# Fitting a minibinder to the chloroplast ATP synthase epsilon chain

A phenylalanine offers its aromatic ring at one end of the site, beside a stretch of valine and leucine side chains bordered by charged ones. The target is the epsilon chain of chloroplastic ATP synthase from Mamiellales, possibly just one domain of it.

Target sequence: MEVCIVKPDRIFFKEEADELLLPTNTGYIGILKDHAPLVTGLDNGVLGVRQGTTWRFLALLGGFGVIKEGRVNILCRDIQDASEINLEEAEQLAATAKESMTKSDSKKGYIENQLKFDRETARVAAAKMYKESAGGSPVFGN

Starting minibinder, 67 residues: MEEFEELREEFNLDPDSEEIFEIFEEIFEEIEEAQRRYGGKGKLFFEAAKYMLEEFFEEFLEFLRRQ

Co-folded model of the target and the binder:
């Protein structure tokens, strides 16, 4: 199936893939060739792409997906390949953002830190899945 | 849709930006068609979807203005 992932400033990914893993609000779902048509929002989380036996994991921040007729189109605000993420740095940034949320005394400050926390949490999840997949198949939730 | 045509006239889209815009248009139309099929059901879902599309579009426009 053809997968196209775009950001506002560039085409991030436009390749054939055998399987997708999408972070929906009802959980992770797997998309194969011939999946029924679907229009869905995508949560902050991990977008997985399988090509042959190789998985790529992408940290996704805000997105929307449309599956139709062997094509998948994804809009997202931001996305990053997990192989480029320093896990320890992302964990520290997530912890710092969470601490700043609990200490915020303004609505603007709280919201800004929550967005940082959500971003870094997605990056941590993607980096963990990437490291775990190096030895085998990905593990998706409980 | 006429609003999107006016955007192409106002901005000189390079091939990559044109493709981003085409994908955006396709998704926008799929969401509107889905909304019509559900006859007002799922209002919160479609409002959230349109809000996300508006945010994407504003960031896209900001990128174009900086070119």

That phenylalanine is the target's F64. The site is mostly strands, with a loop carrying P8 and D9, and the binder lays its helices 2 and 3 across it. Every structure and binding outcome here comes from computation, with no experiment behind it.

Substitutions are always in the binder. Each mutant is made from, and compared with, the best design so far, called the parent.

## 1. What does I20Q do to helix 2?

Prediction: it is damaging, and the parent stays.

Binder I20 rests against the target's V6, R10 and I11. Glutamine keeps these neighbours and adds hydrogen bonds to the target backbone at K7 and P8, but binder I27 loses target V66 and L75. The new bonds may not repay the cost of burying an amide among hydrophobic side chains.

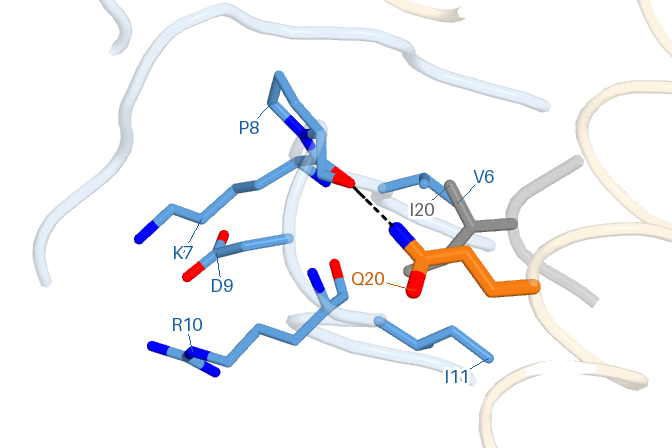
I20Q beside target V6, K7, P8, R10 and I11, with the old side chain gray, the new one orange and target residues blue. The close-ups each come from a single predicted structure, whose polar contacts are dashed; the description keeps to bonds found in a majority of the models.

## 2. How does I27S/F56L/E59D fare?

Prediction: the combination is tolerated, about level with the parent, which is kept.

Serine at binder position 27 only grazes target V66 and L75. Leucine at 56 gives up the target's V6, K7 and P8 while holding L75 and C76 and reaching R77. Aspartate at 59 preserves the salt bridge to target R77. Binder I23 and F24 now meet target L75, perhaps offsetting the losses.

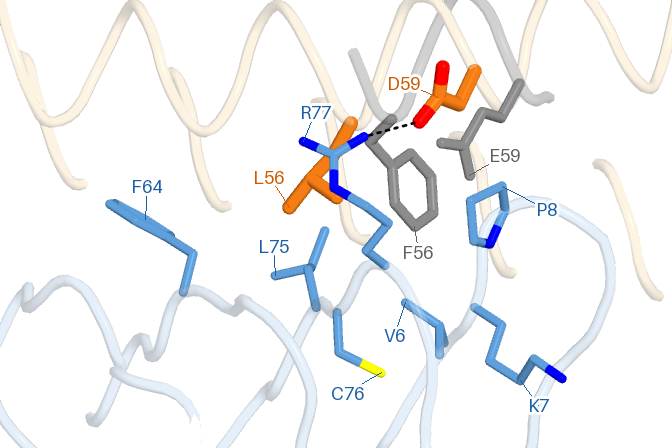
F56L and E59D with target V6, K7, P8, L75, C76 and R77.

## 3. What follows from E19Q/I27L/E59W?

Prediction: severe damage results, and the mutant is dropped.

No reliable complex emerges. Binder E19 and E59 pair with target K14 and R77 in the parent, and neither replacement carries a charge. Losing both salt bridges is a plausible cause, though leucine also reshapes the side chain facing target F64, V66 and L75.

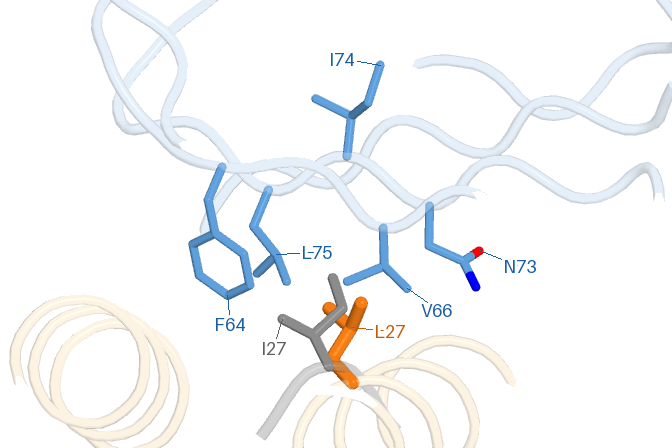
I27L with target F64, V66, N73 and L75.

## 4. How does helix 3 respond to E59V/F60L/F63S?

Prediction: these substitutions are strongly damaging, so none is kept.

The binder has no dependable placement. Together they remove the acid facing target R77 and the rings lying against target P8 and D9. Helix 3 probably loses its hold on that loop, but the blame cannot be divided.

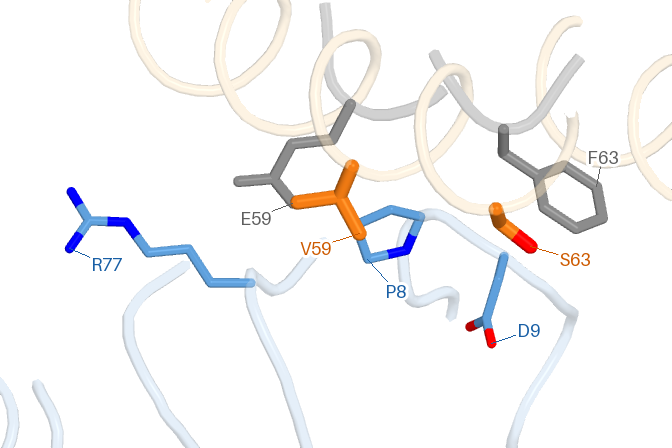
E59V and F63S with target P8, D9 and R77.

## 5. What happens when E19D shortens an acid?

Prediction: the effect is severely damaging, leaving the parent in place.

Binder E19 lies against target I11 and K14 and forms a salt bridge with the lysine. With aspartate, the binding mode becomes uncertain. The charge is unchanged, so shorter reach or aspartate's lower helix propensity may be responsible.

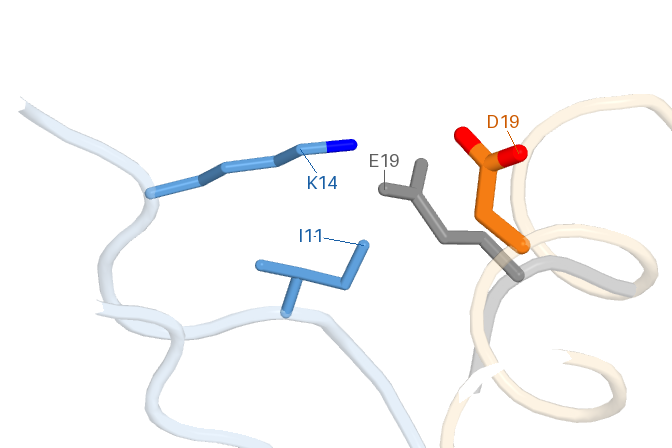
E19D with target I11 and K14.

## 6. What comes of D16E/F45Y?

Prediction: the pair is advantageous and becomes the parent.

Binder D16 only brushes target I11, whereas the longer glutamate settles against R10 and I11 and hydrogen-bonds to the I11 backbone. At binder position 45, tyrosine trades packing on target T40 and F64 for a hydrogen bond to the target's G41 backbone. Both ends of the interface gain a polar anchor, and either could explain the improvement.

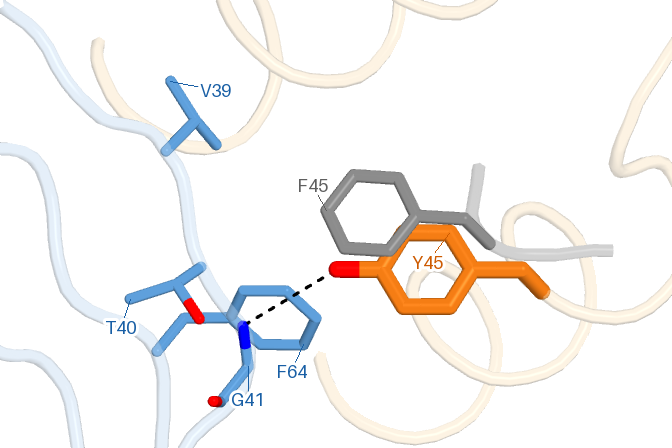
F45Y with target V39, T40, G41 and F64.

## 7. How does the interface take E30I/E59I?

Prediction: this mutant is damaging and is set aside.

The isoleucines still touch the target, at V66 and K68 from binder position 30 and at P8 from 59, but the salt bridges to target K68 and R77 disappear. Binder Y45 also loses its backbone bond. A new pairing of binder E26 with target R71 apparently cannot compensate.

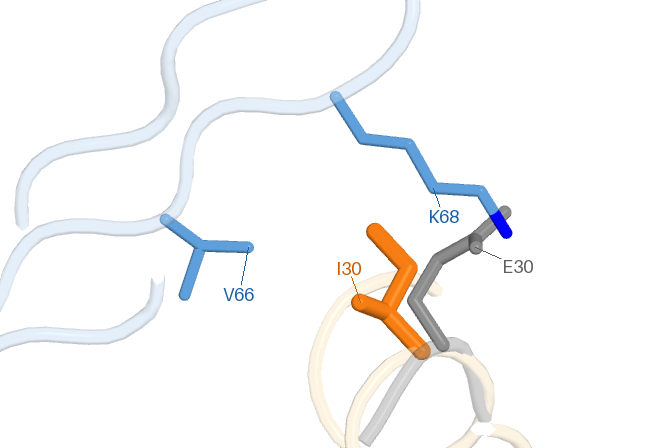
E30I with target V66 and K68, the old binder laid onto the new pose.

## 8. What is the effect of L53A/E59D?

Prediction: it is heavily damaging, and the parent stands.

Binder L53 touches target L75, while alanine makes no lasting contact. Binder D59 retains target P8 and the R77 salt bridge. Elsewhere, binder Y45 shifts its bond from target G41 to V39, and binder M52 leaves target G63. These modest changes do not readily explain so large a drop.

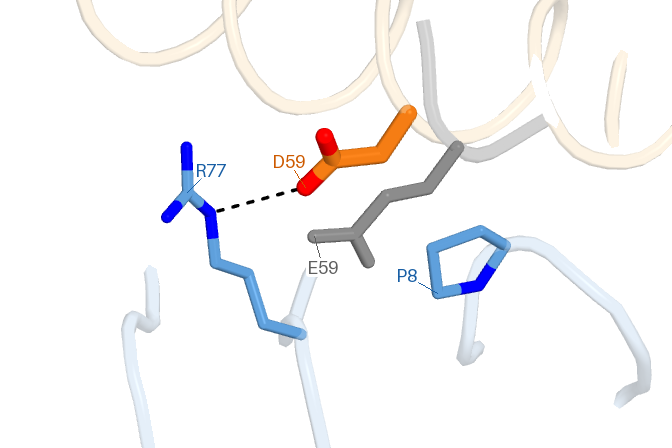
E59D with target P8 and R77.

## 9. Where does A49L/F63K lead?

Prediction: the damage is large, and neither substitution goes forward.

Binder A49 sits on target F64, yet the bigger leucine merely skims V39, G41 and F64. Lysine at 63 still touches target D9, but forms no salt bridge despite the opposite charge. A poorly fitting leucine, the lost aromatic ring or both could be at fault.

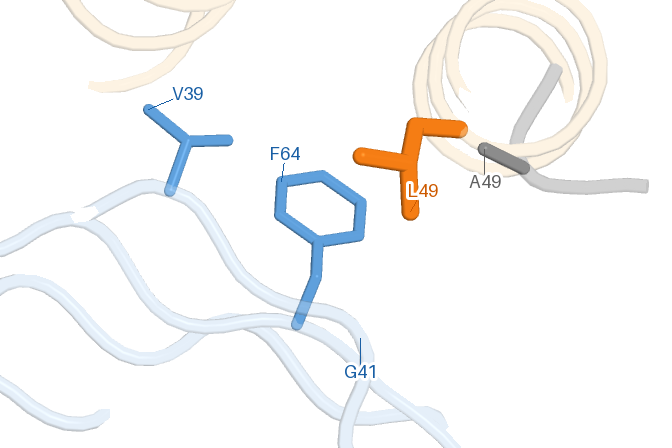
A49L with target V39, G41 and F64.

## 10. What does exchanging phenylalanines in F56V/F60W/F63H do?

Prediction: it proves strongly damaging, so the parent continues.

No trustworthy bound structure is obtained. In the parent, binder F56 spans target K7, P8, L75 and C76, with F60 on target P8 and F63 on target D9. A short valine, a bulky tryptophan and a polar histidine may together spoil the fit around this loop.

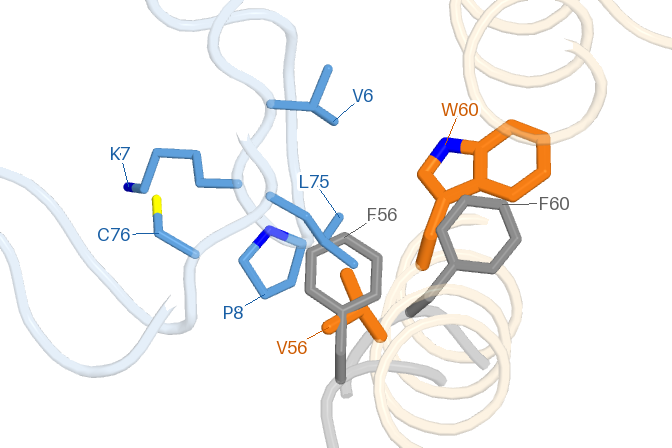
F56V and F60W with target V6, K7, P8, L75 and C76.

## 11. How does I27N/I31V/L53A compare?

Prediction: the set is advantageous, and all three substitutions pass into the new parent.

Asparagine at binder position 27 keeps target V66 and L75 and adds a hydrogen bond to target N73, amide meeting amide. Valine at 31 touches target V39 as well as F64. Position 53, now alanine, swaps target L75 for F64, which binder F24 also reaches.

Smaller side chains may let the helices settle around that ring, although some packing on target I11 and K14 is lost. L53A also appears in mutant 8, so its effect seems to depend on the accompanying substitutions.

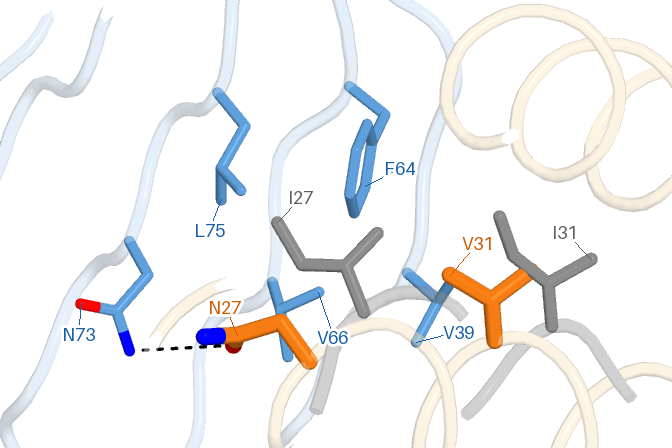
I27N and I31V with target V39, F64, V66, N73 and L75.

## 12. What difference does F60H make?

Prediction: a large and damaging one, so phenylalanine stays.

Histidine at binder position 60 still lies on target P8 and adds a hydrogen bond to its backbone, while binder E30 loses packing on target K68. Proline often stacks well against hydrophobic aromatic rings, and the smaller, more polar histidine may be a poorer partner.

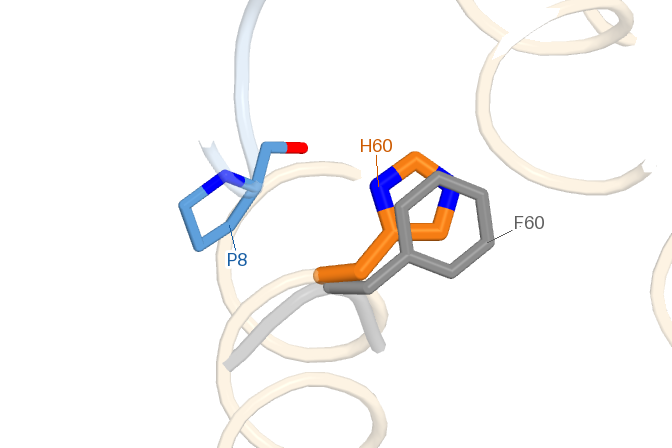
F60H with target P8.

## 13. How does the added bulk of A49I play out?

Prediction: it is advantageous, making this mutant the parent.

In the preceding design, binder A49 touches only target T40. Isoleucine extends to target V39 and F64 too, and binder E16 regains packing on target I11. The branched side chain probably fills spare room beside the ring. Leucine in mutant 9 is no direct comparison, having a different parent and a companion substitution.

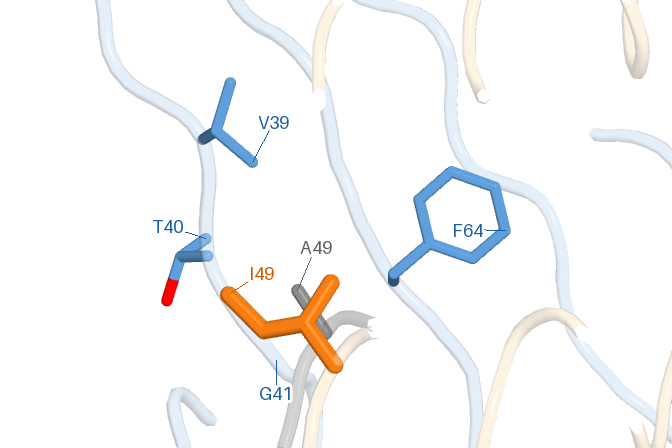
A49I with target V39, T40, G41 and F64.

## 14. What does E59D do alone?

Prediction: it is tolerated, with no clear change, and the parent retains glutamate.

Aspartate at binder position 59 loses packing against target R77 but keeps the salt bridge and the contact with target P8. Charge seems to count for more than length here, unlike at binder position 19.

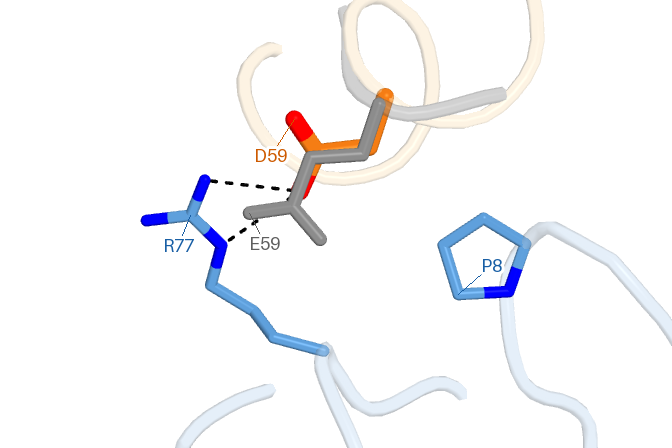
E59D with target P8 and R77.

## 15. What results from F24M/E59D/F60H?

Prediction: the trio is damaging and is not adopted.

Binder F24 covers target F64 and L75, whereas methionine scarcely reaches L75. Binder D59 keeps its salt bridge, H60 again bonds to the target's P8 backbone, and V31 loses target V39. Since E59D alone is neutral, the two lost phenylalanines are likelier causes.

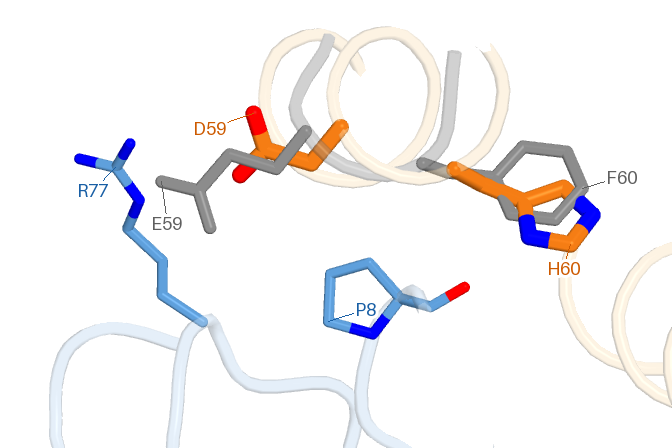
E59D and F60H with target P8 and R77.

## 16. How do the shorter side chains of I23V/E58D behave?

Prediction: they are severely damaging, and the parent is unchanged.

The mutant finds no convincing position on the target. Binder I23 rests on target V6 and L75, where valine might leave a gap. Binder E58 has no persistent target contact, but aspartate could weaken helix 3.

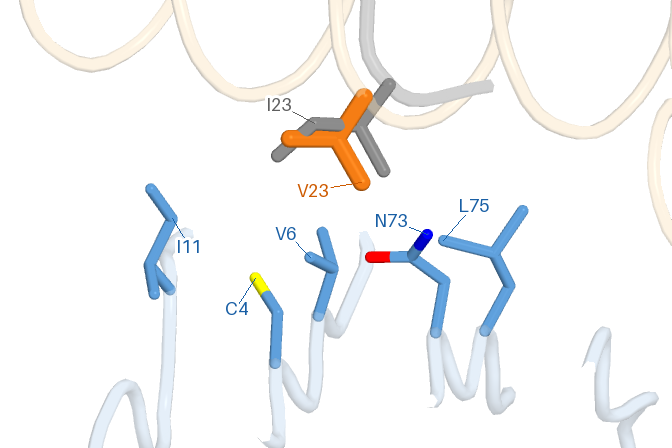
I23V with target C4, V6, I11, N73 and L75.

## 17. What becomes of the binder with F28G?

Prediction: the substitution is highly damaging and is discarded.

No credible complex forms, although binder F28 has no regular contact with the target. The cause may lie within the binder, since glycine removes a large hydrophobic side chain and tends to destabilize helices.

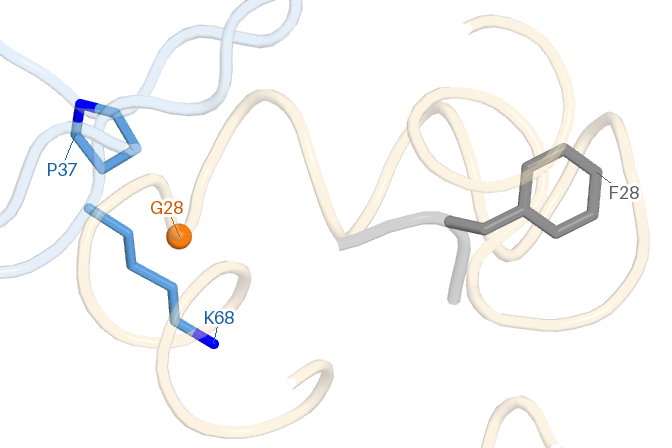
F28G with target P37 and K68, the variant laid onto the earlier design's pose.

## What this target wants from a binder

The best design is mutant 13, carrying D16E/I27N/I31V/F45Y/A49I/L53A. It is predicted to bind far better than the start, with a confidently modelled interface.

Final sequence: MEEFEELREEFNLDPESEEIFEIFEENFEEVEEAQRRYGGKGKLYFEAIKYMAEEFFEEFLEFLRRQ

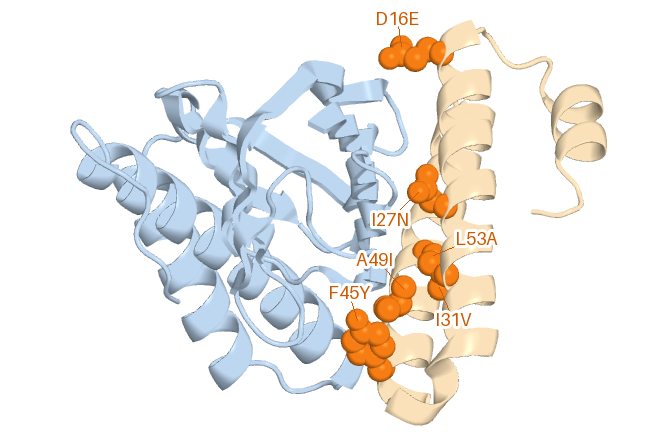
The whole final complex, with the target pale blue, the binder pale orange and side chains that differ from the start as orange spheres.

The predictions favor close hydrophobic packing around target F64, supplied by binder F24, V31, I49 and A53, and over target V6 and L75, supplied by I20, I23 and F56. Of the substitutions kept, only A49I shows a benefit in isolation. At the target's P8 and D9 loop, they favor phenylalanine at binder position 60, flanked by F56 and F63, although leucine at 56 is tolerated in one combination.

Around this core, the models prefer acids facing the target's positive charges: glutamate at binder 19 for K14, glutamate at 30 for K68, and either acid at 59 for R77. Hydrogen bonds from binder E16 and Y45 to the target backbone, and from N27 to target N73, accompany predicted gains.

The predictions argue against removing these acids, shortening binder E19, or trading hydrophobic side chains at binder 20 or 60 for polar ones, even when a hydrogen bond is gained. They also disfavor glycine at binder 28, where the side chain probably supports the fold.